The target is an unannotated protein from Patulibacter, possibly a single domain of it: MTQAFRFRLEPVRALSERRETEAQSALAAALADETAARARLADAEQESRAAVLGLGSCMRGGSVTGAQLRAQEAWIGRTAGRCESLALDVDRRVTESDARRGVLTEAARDHEVLERLRLKRAAEHRAEQARQEQEALDEIALGLHRRRSA

The starting design is a 94-residue minibinder: MKEIVELFKDYAEGNKEKAKEQLAILLYESVYKGGEDPEKYVEENKESIYEAFKSGLGSGYGPSEEIYKEFNELLDENPQDLKDLMEIKKELES

Folding the sequences together gives this model.
Amino acid sequence: MTQAFRFRLEPVRALSERRETEAQSALAAALADETAARARLADAEQESRAAVLGLGSCMRGGSVTGAQLRAQEAWIGRTAGRCESLALDVDRRVTESDARRGVLTEAARDHEVLERLRLKRAAEHRAEQARQEQEALDEIALGLHRRRSA
Amino acid sequence: MKEIVELFKDYAEGNKEKAKEQLAILLYESVYKGGEDPEKYVEENKESIYEAFKSGLGSGYGPSEEIYKEFNELLDENPQDLKDLMEIKKELES
Repeated sequence: MTQAFRFRLEPVRALSERRETEAQSALAAALADETAARARLADAEQESRAAVLGLGSCMRGGSVTGAQLRAQEAWIGRTAGRCESLALDVDRRVTESDARRGVLTEAARDHEVLERLRLKRAAEHRAEQARQEQEALDEIALGLHRRRSA
Repeated sequence: MKEIVELFKDYAEGNKEKAKEQLAILLYESVYKGGEDPEKYVEENKESIYEAFKSGLGSGYGPSEEIYKEFNELLDENPQDLKDLMEIKKELES
């Protein structure tokens, strides 16, 4: 007679599975934010390079005014400042992504531990059922043997 | 720990199986918090683990002797659960 397998720590295994799923979603969101932050920095860096090249063109033109030079230098300053600000944002997003990856790693390990224990207990249950079935068959065979011998 | 208060409400409403499930959660958390020696952590902190469960249920309707007995039976009946969990964690960390 086969009895169904029941895992004593199933509520804990189910909780660990939910926590892993939540950690996966949090990491995915953090990685998307990091990618967006890196794209914004790349755009700002291109604008800063263009600003520097613009100053060079202005100076080679041979008739730049003091006002034009000051305007170009201010633009270079503003674009450089934007790069610095966005680089800090990328660093912050990388720190958040790293934290979320650590959380996922721990959540995944917890779920794997409990899943492996569940599988171990299921295998023990199957072995015990097989042992009981063999004992029942042996008793039947012994009873049949005695009846034939009688 | 806020979940323990809800668990006691379920017990008070006659849902003892939920109380046993929460005790299983506390057992696993003892493994997690115990680090490299969960058996030592549980043995040294058994009363504090039980008191944390009792404190979550609070309020003059603390766990009955029956719940206390069931908690101790869970920890004592299946010491191999702690050992097997620790072994599996170590295998995964290798």

The site on the target comprises a loop carrying R8 and L9, a helical stretch from P11 to R19, and a second helical stretch from R109 to R121. Its nonpolar residues, including V12, V113, L114 and L117, are bordered by charged ones, mostly arginines. The binder meets this surface with helix 2 (E21, I25 and Y28) and helix 4 (N78 to L92).

All structures and outcomes here are computed by a model, and none is measured. Each design is compared with the reference, the best design up to that point, beginning with the starting sequence.

## Design 1: K54V and E77L

The edits replace binder K54 in helix 3 and E77 in helix 4, neither of which keeps a consistent contact with the target. The design is a better predicted binder and becomes the reference, carrying both edits forward.

V54 stays out of the interface, while L77 grazes target L9. A leucine may suit this nonpolar neighbor better than a glutamate, but so faint a contact explains little, and the gain cannot be assigned to either edit.

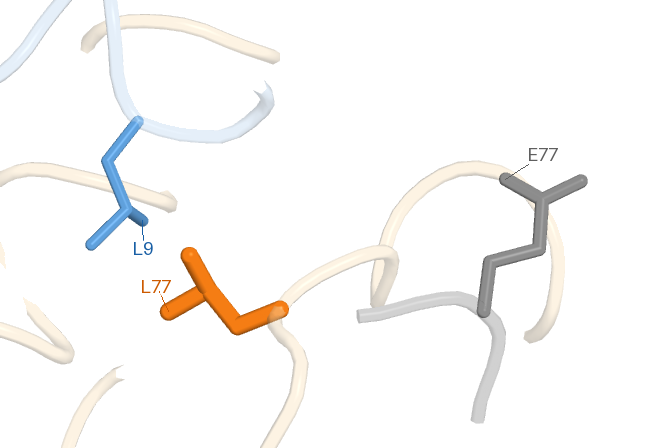
E77L beside target L9, with the old binder laid onto the new pose; in the close-ups the old side chain is gray, the new one orange and the target's residues blue. Only one of the repeated predictions is pictured each time, with dashes for its possible hydrogen bonds; only those that persist from model to model count as bonds in the text.

## Design 2: A24Q and Y28E

In binder helix 2, A24 brushes target V12 and Y28 rests against V12 and L114. With both replaced, the modelled interaction gets weaker, and the reference stands.

The model cannot place this binder reliably, so its new contacts are unknown. Glutamate probably serves poorly because it puts a charge where a ring covered nonpolar side chains, close to the acidic target D110. The longer Q24 may also crowd V12.

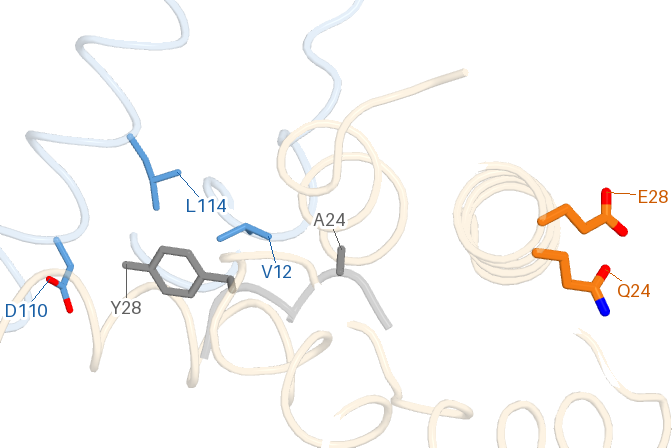
Y28E and A24Q with target V12, D110 and L114, the variant laid onto the earlier design's pose.

## Design 3: E21I and L85W

Binder E21 in helix 2 lies against target P11, and L85 in helix 4 sits among V113, L114 and L117. The pair of edits scores below the reference and is dropped.

No dependable binding geometry emerges. Tryptophan keeps position 85 hydrophobic but may be too large for the space that leucine occupies. The loss of the glutamate at 21 could also contribute.

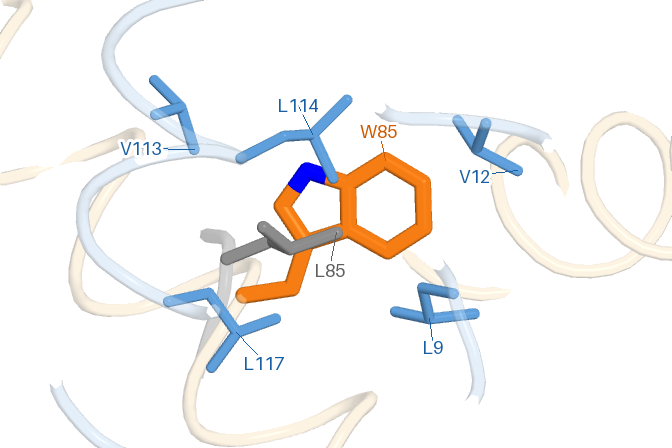
L85W with target L9, V12, V113, L114 and L117.

## Design 4: I25F and Y28L

These edits move an aromatic ring along binder helix 2, where I25 contacts target L15 and Y28 covers V12 and L114. Predicted affinity falls, so neither is kept.

The placement of the binder is uncertain. Both new residues are hydrophobic, which suggests a problem of shape: leucine may lack the reach and flat face of the ring at 28, or phenylalanine may fit poorly at 25.

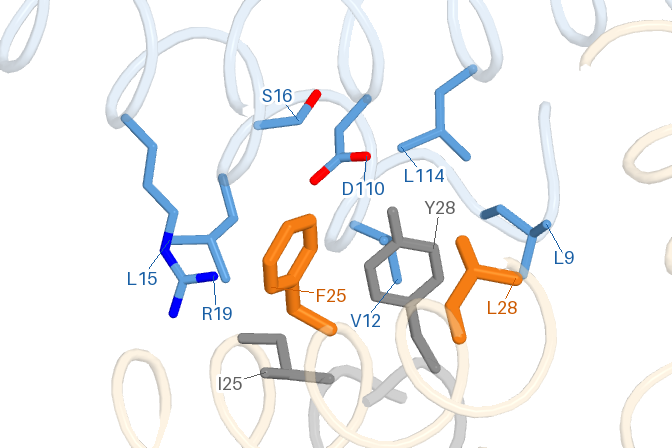
Y28L and I25F with target L9, V12, L15, S16, R19, D110 and L114.

## Design 5: Q80A and L85K

Both edits fall in binder helix 4, where Q80 has only a glancing contact with target R121 and L85 nestles against V113, L114 and L117. The result is a much poorer predicted binder, and the reference is unchanged.

The model settles on no trustworthy arrangement. Lysine is the likelier cause, since burying its charge among nonpolar side chains would be costly, although Q80A is not tested separately.

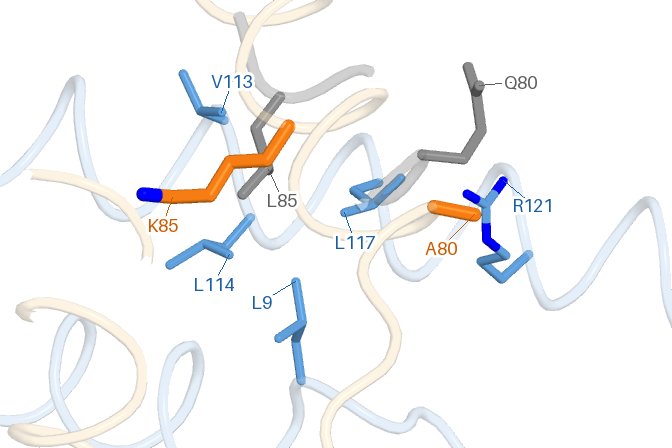
L85K and Q80A with target L9, V113, L114, L117 and R121.

## Design 6: E21Y and L92F

Aromatic rings replace binder E21, which touches target P11, and L92, which lies against E112, V113 and R116 near the end of helix 4. The combination is predicted to be severely damaging and is discarded.

The complex is too uncertain to yield contacts. Either ring might be too bulky for its position, and the two effects cannot be separated.

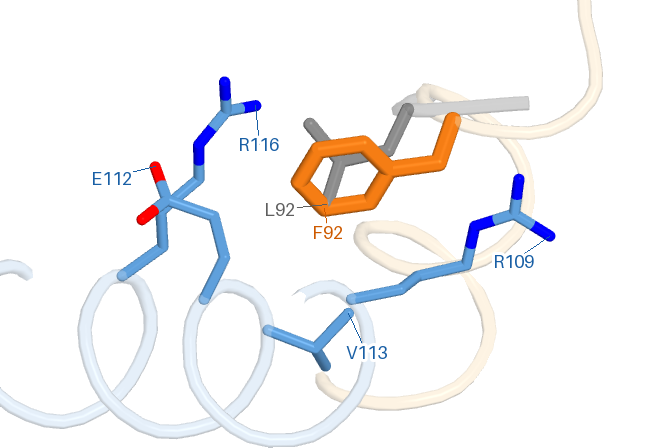
L92F with target R109, E112, V113 and R116.

## Design 7: Y28F and E93L

Y28F removes the hydroxyl from the binder ring that contacts target V12 and L114. E93L replaces a helix 4 glutamate that forms a salt bridge with target R109. Predicted affinity rises, and this design becomes the reference with both edits.

F28 retains the contacts with V12 and L114, and L93 now leans on R109. Together with the losses in designs containing E28 or L28, this suggests that the ring matters and the hydroxyl is dispensable. Leucine can plausibly use the aliphatic part of the arginine in place of its charge. Which edit supplies the gain is unresolved.

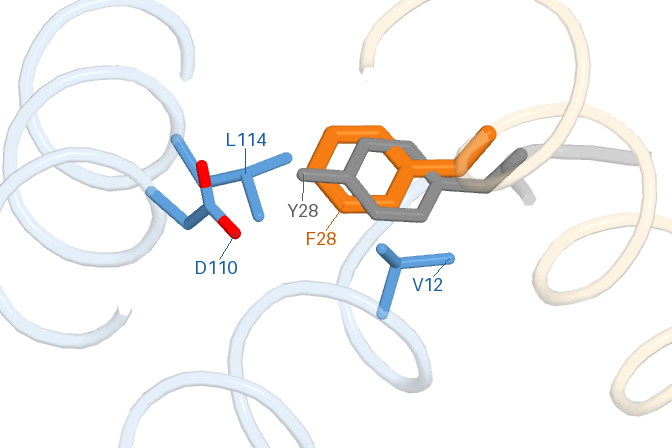
Y28F with target V12, D110 and L114.

## Design 8: E21D and D81F

Binder E21 adjoins target P11, while D81 in helix 4 forms salt bridges with R8 and R121 and also touches L9. The edited design scores far below the reference and is set aside.

Its position on the target is poorly defined. Phenylalanine cannot form the salt bridges and puts bulk between the arginines, a likely source of the loss. The shorter D21 may also reach P11 less well.

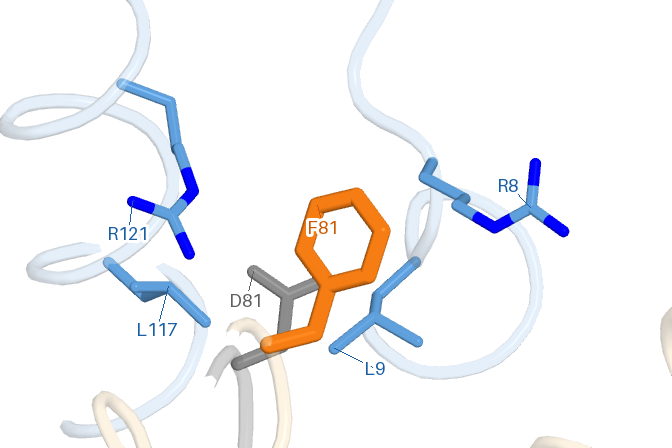
D81F with target R8, L9, L117 and R121.

## Design 9: E21Y and Y32F

In binder helix 2, E21 meets target P11 and Y32 meets V113. After these edits the modelled interaction gets much weaker, and the reference is retained.

Y21 and F32 keep the same partners. Elsewhere, binder K33 loses its salt bridge with target D110, and the backbone of binder D76 gains a hydrogen bond to target R8. These modest changes do not readily explain so large a drop. E21Y is shared with design 6, which casts suspicion on it without isolating it.

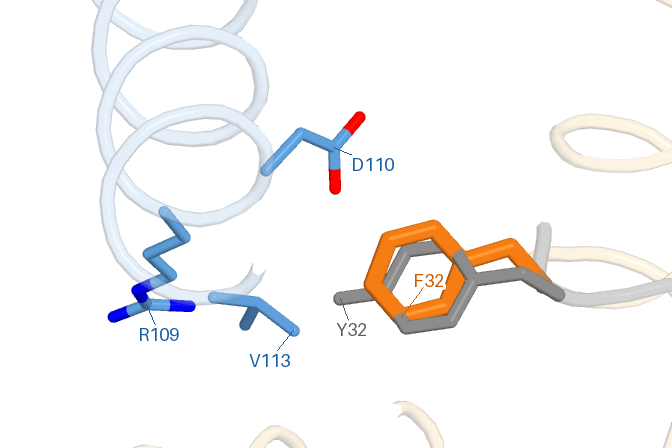
Y32F with target R109, D110 and V113.

## Design 10: E29S and L85Y

Binder E29 in helix 2 forms a salt bridge with target R19, and L85 contacts V113, L114 and L117. Replacing them gives a poorer predicted binder, which is not carried forward.

S29 has no lasting partner, and Y85 reaches V113 and L114 but not L117. The binder shifts: F28 leaves target L114, Y32 leaves V113, and K33 loses its salt bridge with D110, while binder M1 and K89 pick up target R19 and V113, respectively. As with tryptophan, a large ring at 85 may push the binder out of place, though losing the R19 salt bridge could also loosen helix 2.

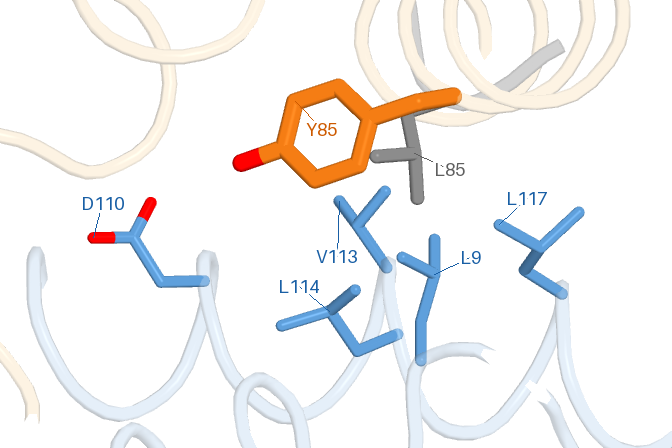
L85Y with target L9, D110, V113, L114 and L117.

## Design 11: D81E

This edit lengthens binder D81 by one methylene and preserves the charge that pairs with target R8 and R121, next to L9. Predicted affinity falls sharply, and D81 stays.

The model no longer finds a reliable way to dock the binder. Because the edit stands alone, it shows that negative charge is not sufficient here. The short aspartate probably holds its carboxylate at a distance that suits both arginines.

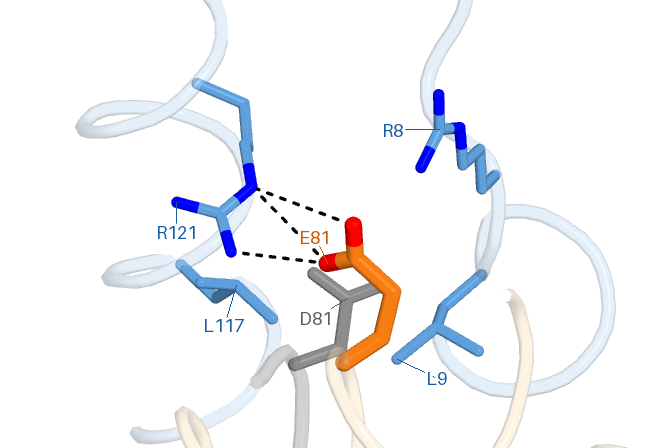
D81E with target R8, L9, L117 and R121.

## Design 12: I25F and K33N

In the reference, binder I25 contacts target V12 and L15. K33, also in helix 2, forms a salt bridge with target D110 while lying near the like-charged R19. The design scores below the reference and is not adopted.

F25 spreads across L15, S16, R19 and D110 but leaves V12, and N33 disengages. Binder E21 moves from target P11 to L15 and a salt bridge with R18, E29 comes close to the like-charged D110, and D81 loses L9. The ring's broader footprint may come at the cost of displacing its neighbors, consistent with design 4, although the missing K33 salt bridge is another candidate.

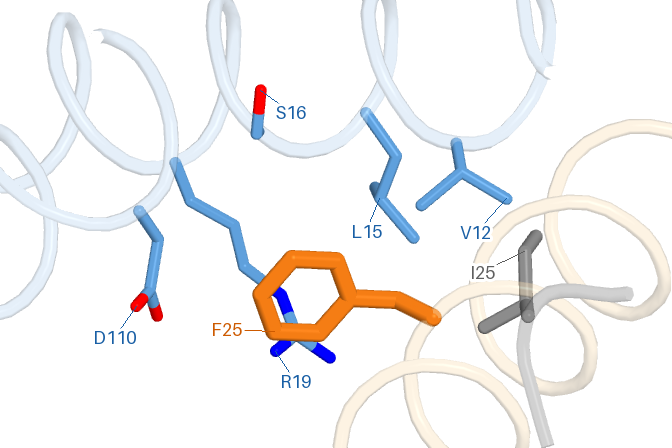
I25F with target V12, L15, S16, R19 and D110.

## Design 13: N78L

Binder N78 in helix 4 lies against target R8, and the edit substitutes a nonpolar side chain of similar size. It is predicted to be highly advantageous, and the design becomes the reference.

L78 keeps the contact with R8, and binder L77 now joins it there. Binder K33 also settles against target D110. The gain belongs to this edit alone. The adjacent leucines probably cradle the aliphatic stem of R8 while its charged tip pairs with D81, and leucine may also stabilize the helix better than asparagine.

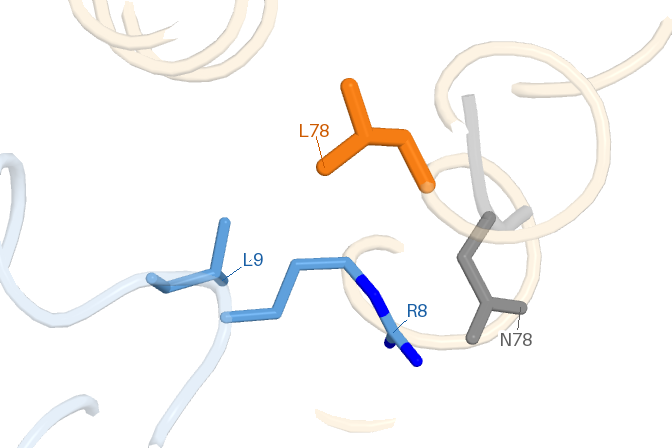
N78L with target R8 and L9.

## Design 14: I25V and D81R

I25V shortens the binder side chain touching target L15, and D81R reverses the charge that bridges R8 and R121 beside L9. The modelled interaction gets far weaker, and both edits are dropped.

No credible complex is obtained. An arginine between target arginines should turn attraction into repulsion, and the result agrees with the other replacements of D81 in pointing to a need for a short acidic residue. Any effect of I25V is obscured.

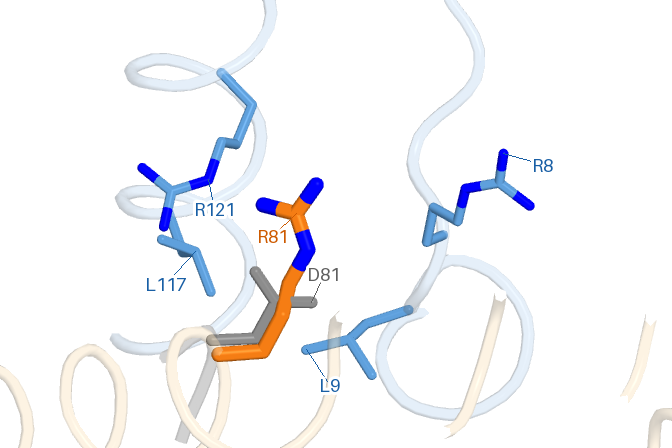
D81R with target R8, L9, L117 and R121.

## Design 15: N72S and L85A

In binder helix 4, N72 has no regular target partner, whereas L85 now contacts L9, V113, L114 and L117. The edits are predicted to be tolerated, scoring about level with the reference, which stays in place.

S72 remains out of contact, and A85 only skims V113 and L117. Binder L92 gains contacts with target V113 and R116, which may compensate, while K33 lies less snugly against D110 and nearer the like-charged R19. Position 85 therefore seems to accept a smaller side chain more readily than a larger or charged one.

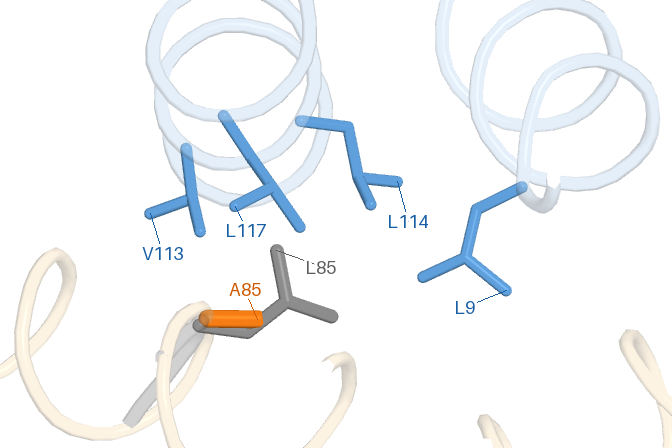
L85A with target L9, V113, L114 and L117.

## The final design and the target's preferences

Design 13 is the best overall. It carries Y28F, K54V, E77L, N78L and E93L, is a far better predicted binder than the start, and has a confidently modelled interface.

Its sequence is: MKEIVELFKDYAEGNKEKAKEQLAILLFESVYKGGEDPEKYVEENKESIYEAFVSGLGSGYGPSEEIYKEFNELLDLLPQDLKDLMEIKKELLS

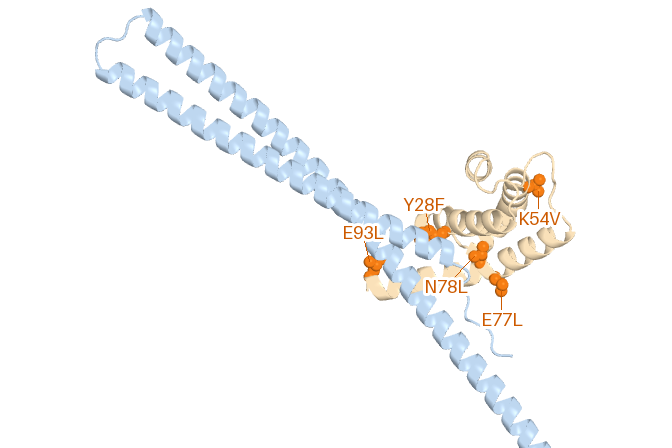
The whole final complex, with the target in pale blue, the binder in pale orange and the side chains that differ from the start as orange spheres.

The predictions favor a nonpolar center with well-placed charges around it. The clearest preferences, each isolated by a single edit, lie at target R8: leucine at binder position 78 against the arginine, and aspartate at 81 bridging R8 and R121. Binder L77 also contacts R8, and D84 adds salt bridges to target K120 and R121.

In the center, the favored binder has an aromatic ring at 28 over target V12 and L114, and a modest aliphatic residue at 85 facing V113 and L117, where alanine appears tolerated in place of leucine. Binder I25 against target L15, Y32 against V113, and I88 against V113, R116 and L117 extend this surface.

At the edges, the best model keeps binder E21 on target P11, pairs E29 with R19 and K33 with D110, and lays L92 against E112 and L93 against R109. Support for these choices is less direct, since each is edited only alongside another position.

The predictions argue against replacing D81, even with glutamate. With less certainty, they also disfavor a charge or large ring at 85, loss of the ring at 28, and added aromatic bulk at 21, 25 or 92.